# Fitting a nanobody to a DUF86 protein

A threonine at the end of a helix marks this site, offering both its backbone and its side chain to a binder. It belongs to the target, a bacterial DUF86 domain-containing protein. All structures and binding effects described here come from a predictive model, and none from a laboratory experiment.

Target sequence: MEDADVVVAGRLRLLAEYVDELRNYREQAISFRVYLENKVLRRAVERTLQISAEACLDIGRQLIALEGFRYPQDNKDVFQVLREEGVIPKKLLPALIDMARFRNLVVHDYAKIDDAKVYTILKKNLRSFDTYAEAVVDYLTQSTEKPGEEPGSPDDE

Starting nanobody: QVQLVESGGGLVQAGGSLTLSCVASGRTDGIVIRGWFRQAPGKEREFVAAISTFLGFTNYADSVKGRFTISRDDAKNTVYLQMNSLKPEETAVYYCAASESLRGFRDAENADYWGQGTQVTVSS

Predicted complex (target, then binder):
Amino acid sequence: MEDADVVVAGRLRLLAEYVDELRNYREQAISFRVYLENKVLRRAVERTLQISAEACLDIGRQLIALEGFRYPQDNKDVFQVLREEGVIPKKLLPALIDMARFRNLVVHDYAKIDDAKVYTILKKNLRSFDTYAEAVVDYLTQSTEKPGEEPGSPDDE
Amino acid sequence: QVQLVESGGGLVQAGGSLTLSCVASGRTDGIVIRGWFRQAPGKEREFVAAISTFLGFTNYADSVKGRFTISRDDAKNTVYLQMNSLKPEETAVYYCAASESLRGFRDAENADYWGQGTQVTVSS
């Protein structure tokens, strides 16, 4: 219990490694045509995005358990709970919900994976992972053990 | 178990620049965050900047944003504080700090390890 924030830090390290790998794949995918023609690269990107999304969800669930927040109803609700409690800014929520939807698609319906959408995530949307990780670290570094304090729904626009 | 040693303090004119270094030694594998605090005469030790030992996460006190930059060199186990556009009110002893926990690091009472401090004096 007293080491729970150390466990979250370990998960954040894993996420950082995955995102670094994705940035290496981004450099290999110099164009959409190159990406489409390289099956090994496509599988690596799909798998690494999947495990990155899973890491974000796992971090969220661990924070919810650590802080005693309300129990989430599904994967996308994990991020909604974090927004309600002021852990992540409202502006980040759409990207995280899309991430959860992508992870569900890869796990349950791989035949419907849209290569153009995956390529776009790889080329343009990796910063959302960094922003999420930064928000979690920022929350933890500022956290105090004040009795009875429940944060409202801050608007960090 | 963890030893932190600051260097790079000194006298500098207002508007000038200075770089502080903090070398860590000992059993540092559990450290997740490192940073800088400062204590002006007659004041409490206050947070300046933090950097995680993973990710590119950095965090700064509002009073130093845009002027100070924290960075790390993992091969040397060293954290740096680049201070630009220094002001006389930033005269203080600067302490490096480290923790095995992220929680509450911006509060000096929650840091696990401290250096001995290095004096920075900014003249008018």

Numbering runs sequentially along each chain and follows no antibody scheme. The threonine is target T141, and the nanobody's CDR3 loop pairs with the backbone there and at L140. CDR3 also reaches target D5 and E67, while CDR2 lies across the helices bearing target L12, R13, A133 and V137. Each candidate mutates the nanobody and is compared with the parent sequence, the best design so far.

## R to Y at position 103

Changing R to Y at position 103 in CDR3 makes binding less likely, by the model. The arginine forms a salt bridge with target E67. Tyrosine hydrogen bonds to it instead and touches target L140 and the following loop, but this wider contact apparently cannot replace the charge pairing. R103 stays.

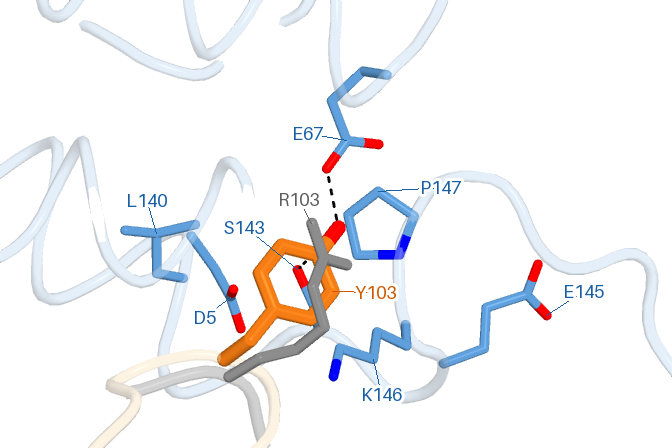
R to Y at position 103, with the old side chain gray, the new one orange, and target residues including E67, L140 and S143 blue. These views use one predicted model apiece and draw its polar contacts as dashes; the description keeps to bonds found in a majority of the models.

## E to M at position 100

With E to M at position 100, predicted binding is about as likely as before. This CDR3 glutamate only grazes target V6, and methionine finds no lasting partner, so its hydrophobic side chain seems to go unused. The mutation is not kept.

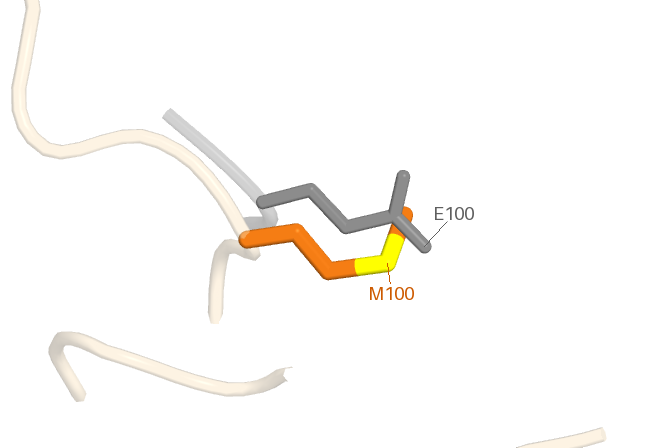
E to M at position 100, with no target residue near enough to draw.

## V to D at position 32, F to G at position 54

This candidate pairs V to D at position 32 with F to G at position 54, and the model finds it far less likely to bind. In CDR1, the new aspartate gains a salt bridge to target R13. In CDR2, glycine removes the ring that rests against target L12 and R13. Lost packing may outweigh the new charge pair, though neither mutation is tested alone. Both are dropped.

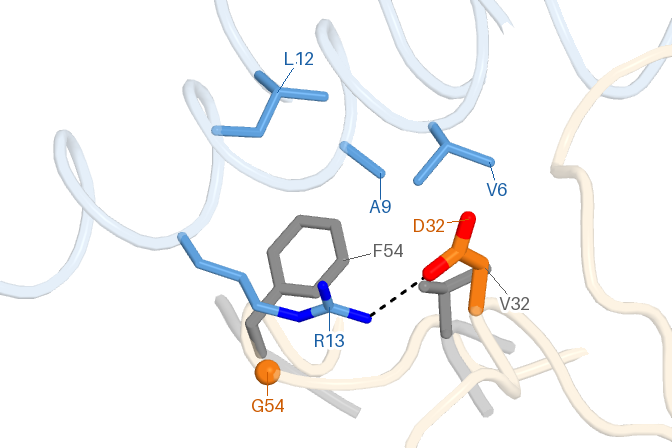
F to G at position 54 and V to D at position 32, beside target V6, A9, L12 and R13.

## S to T at position 101, R to V at position 106

Together, S to T at position 101 and R to V at position 106 make the nanobody more likely to bind, by the model. Threonine packs against target D5, where serine makes a hydrogen bond. Valine preserves the backbone bond to target T141 and lies against Q142 and S143.

Elsewhere, nanobody L102 reaches target T141 and nanobody D107 bonds to the backbone of target T144, while CDR2 loses some contact. Both new side chains branch near the backbone and may steady CDR3, but their contributions cannot be separated. This candidate becomes the parent sequence.

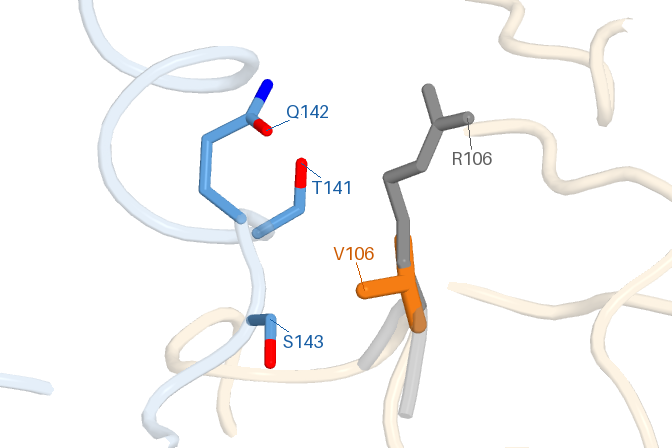
R to V at position 106, with target T141, Q142 and S143.

## F to Y at position 105, V to P at position 106

After F to Y at position 105 and V to P at position 106, binding is predicted to be much less likely. Both original residues hydrogen bond to the backbone of target T141, whereas the candidate cannot be placed reliably. Proline lacks an amide hydrogen and could disrupt that pairing, although the added hydroxyl might also interfere. The parent sequence stands.

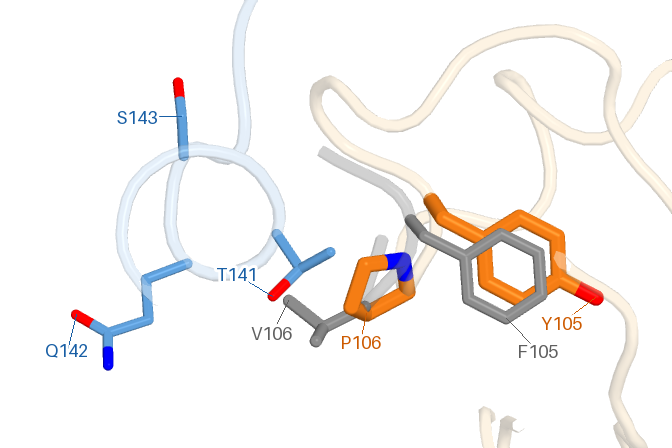
V to P at position 106 and F to Y at position 105, near target T141, Q142 and S143.

## N to F at position 59, L to E at position 102, F to W at position 105

Combining N to F at position 59, L to E at position 102 and F to W at position 105 sharply lowers the computed likelihood of binding. In the parent sequence, N59 skims target D138, nanobody L102 sits among target A9, V137, L140 and T141, and nanobody F105 rests on T141. No dependable complex emerges for the candidate. A charge in that largely nonpolar patch is a plausible cost, as is the added aromatic bulk. All three are discarded.

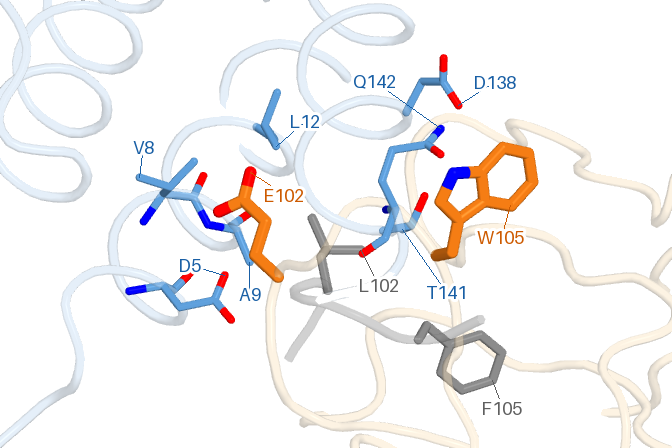
L to E at position 102 and F to W at position 105, laid onto the parent sequence's pose near target A9, L12 and T141.

## F to I at position 54, R to Y at position 103

A candidate with F to I at position 54 and R to Y at position 103 is far less likely to bind, by the model. Isoleucine still meets target L12 and R13 and adds A9, but tyrosine gives up the salt bridge to target E67 and packing against L66. That echoes the earlier loss at position 103, and removing the CDR2 ring may compound it. Neither is retained.

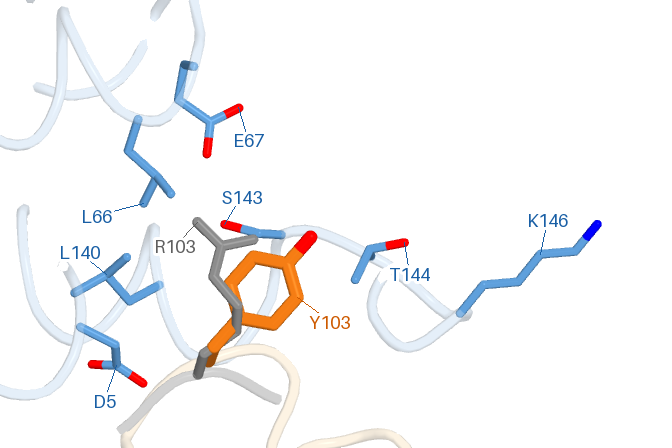
R to Y at position 103, among target residues including D5, L66, E67 and T144.

## F to L at position 105

On its own, F to L at position 105 leaves the nanobody much less likely to bind in the prediction. Phenylalanine covers target T141 while bonding to its backbone, and with leucine the model settles on no trustworthy arrangement. Leucine has the same backbone groups, which suggests that the ring helps hold the pairing in place. F105 remains.

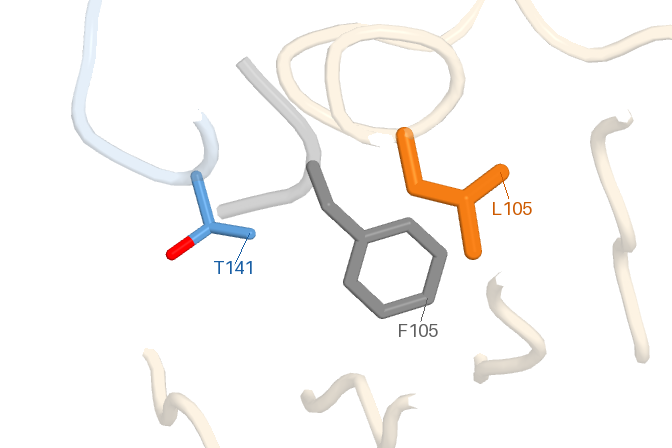
F to L at position 105, next to target T141.

## G to A at position 30, F to R at position 54, E to Y at position 100

The model rates G to A at position 30, F to R at position 54 and E to Y at position 100 as a combination far less likely to bind. Of the original residues, only F54 has substantial contact, with target L12 and R13. Arginine there could repel R13, but the candidate's placement is too uncertain to confirm this. Nothing carries forward.

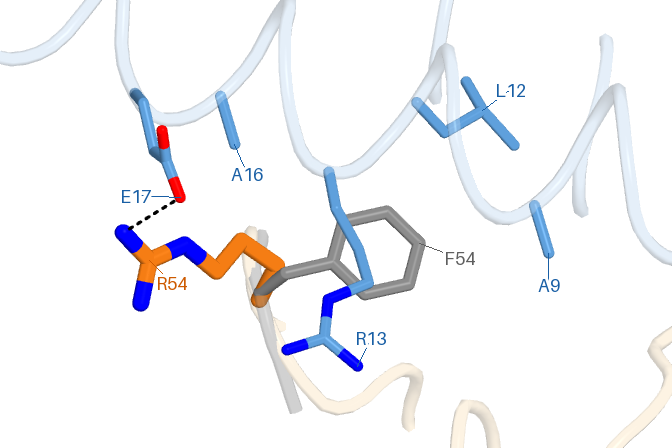
F to R at position 54, with target A9, L12, R13, A16 and E17.

## G to N at position 30

Mutating G to N at position 30 leaves the modelled chance of binding essentially unchanged. This CDR1 glycine only brushes target R13, and asparagine holds no steady contact, consistent with a position at the rim. The parent sequence keeps glycine.

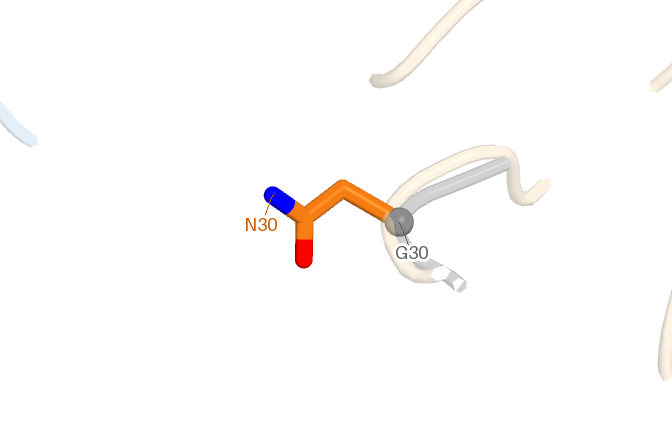
G to N at position 30, with no target residue within drawing range.

## F to Y at position 57

With F to Y at position 57 in CDR2, the candidate is more likely to bind, by the model. The ring still lies on target V137 and D138, and the residue now hydrogen bonds to D138 and T141. The hydroxyl appears to add polar partners without sacrificing packing. CDR1 also gains contact with target A9 and R13. Y57 joins the parent sequence.

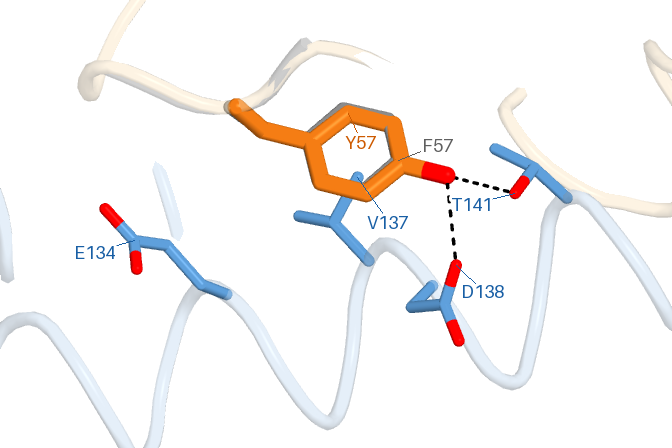
F to Y at position 57, beside target E134, V137, D138 and T141.

## T to I at position 53, L to P at position 55, V to I at position 106

Introducing T to I at position 53, L to P at position 55 and V to I at position 106 makes predicted binding far less likely. Nanobody I53 gains packing against target R13, and nanobody I106 preserves valine's contacts. Proline, however, only skims the surface where leucine packs against target A16, A133 and E134, and it may also distort CDR2. It is a plausible but unproven cause, and the set is dropped.

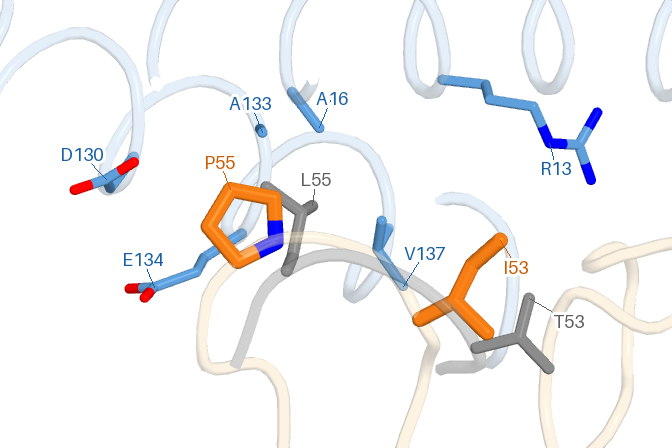
L to P at position 55 and T to I at position 53, near target R13, A16, A133 and E134.

## Y to L at position 57, E to Y at position 100

By the model, Y to L at position 57 plus E to Y at position 100 gives a nanobody much less likely to bind. Leucine packs against target A133, E134 and V137 but loses the hydrogen bonds to D138 and T141, and CDR1 loses its backbone bonds to target R13. Position 100 has no stable contact either way, which points tentatively to position 57. The parent sequence is retained.

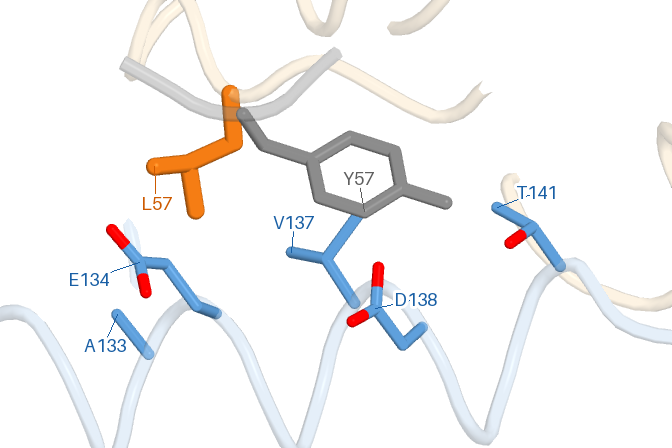
Y to L at position 57, with target A133, E134, V137, D138 and T141.

## T to F at position 101

The candidate carrying T to F at position 101 is computed to be about as likely to bind as the parent sequence. The ring keeps threonine's contacts with target D5 and V6 and adds E2, while CDR1 loses some contact with target A9 and R13. Gains and losses may cancel, and T101 stays.

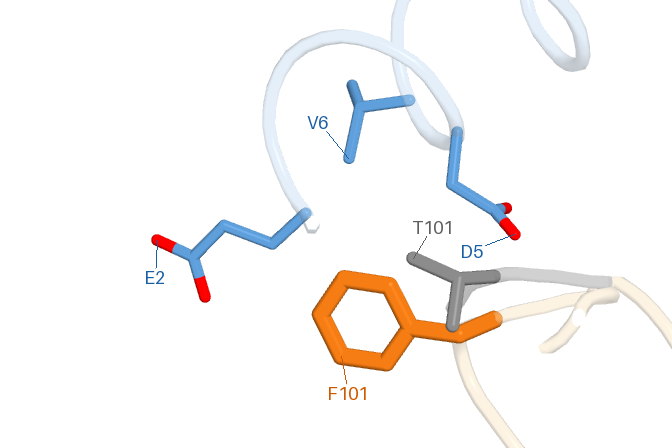
T to F at position 101, beside target E2, D5 and V6.

## S to V at position 52, L to F at position 102, E to H at position 109

Binding becomes more likely, by the model, with S to V at position 52, L to F at position 102 and E to H at position 109. Phenylalanine retains leucine's contacts with target A9, V137, L140 and T141 and extends to L12. Nanobody V52 in CDR2 just reaches target V137, while position 109 in CDR3 still has no steady partner. Better filling of the nonpolar patch between the helices is a reasonable explanation, but no candidate isolates it. All three enter the parent sequence.

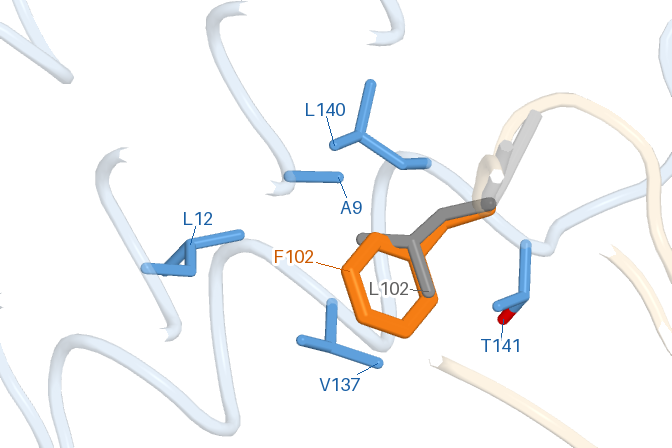
L to F at position 102, among target A9, L12, V137, L140 and T141.

## Y to D at position 57, F to N at position 105, D to P at position 107

Taken together, Y to D at position 57, F to N at position 105 and D to P at position 107 make binding far less likely in the model. They remove the rings resting on target V137 and T141, along with an aspartate that bonds to target S143 and T144. Nanobody D57 might also repel target E134 and D138. With no reliable structure for the candidate, these causes remain conjecture, and none of the mutations is kept.

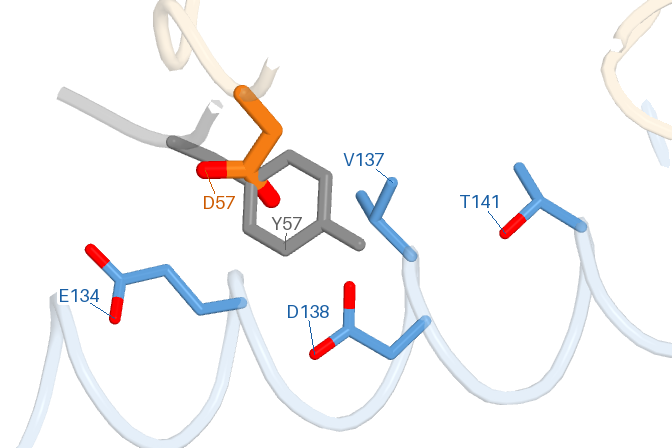
Y to D at position 57, near target E134, V137, D138 and T141.

## L to F at position 55, G to R at position 56

With L to F at position 55 and G to R at position 56, the predicted likelihood of binding holds roughly level. Phenylalanine spreads this CDR2 contact from target A133 onto E134 and V137. Arginine, like glycine, only grazes target E134 and forms no salt bridge. The contacts do not explain why broader packing brings no gain, and the parent sequence is unchanged.

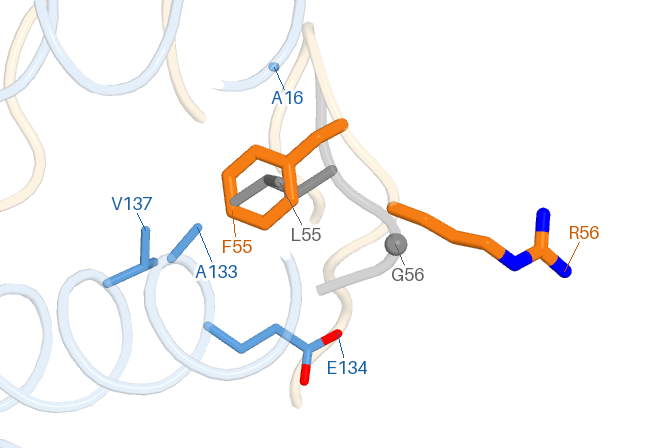
L to F at position 55 and G to R at position 56, with target A16, A133, E134 and V137.

## The resulting nanobody

The best design carries S to V at position 52, F to Y at position 57, S to T at position 101, L to F at position 102, R to V at position 106 and E to H at position 109. By the model, it is far more likely to bind than the starting nanobody, and its interface is predicted with confidence.

Final sequence: QVQLVESGGGLVQAGGSLTLSCVASGRTDGIVIRGWFRQAPGKEREFVAAIVTFLGYTNYADSVKGRFTISRDDAKNTVYLQMNSLKPEETAVYYCAASETFRGFVDAHNADYWGQGTQVTVSS

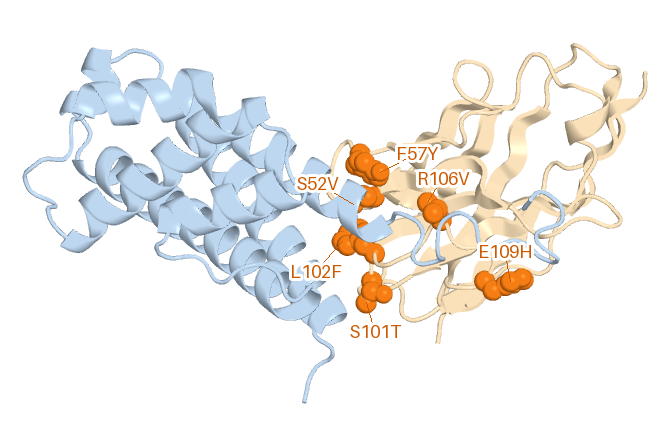
The whole final complex, with the target pale blue, the nanobody pale orange and side chains that differ from the start as orange spheres.

## What this target wants from a binder

The predictions favor a CDR3 whose positions 104 to 106 pair with the backbone of target L140 and T141. Single mutations give the clearest support for three side chains: phenylalanine at 105 over target T141, arginine at 103 opposite target E67, and tyrosine at 57, which combines packing on target V137 with hydrogen bonding to D138.

Combined mutations suggest, less firmly, large hydrophobic residues at 102 between the helices and at 54 against target L12 and R13. They also favor threonine at 101 together with valine at 106, although 101 tolerates phenylalanine. Position 55 accommodates leucine or phenylalanine, while the single changes at 30 and 100 make little difference.

The predictions argue against losing the ring at 105 or the positive charge at 103. With less certainty about individual causes, they also disfavor proline at 55 or 106, glycine or arginine at 54, leucine at 57, and acidic side chains at 57 or 102.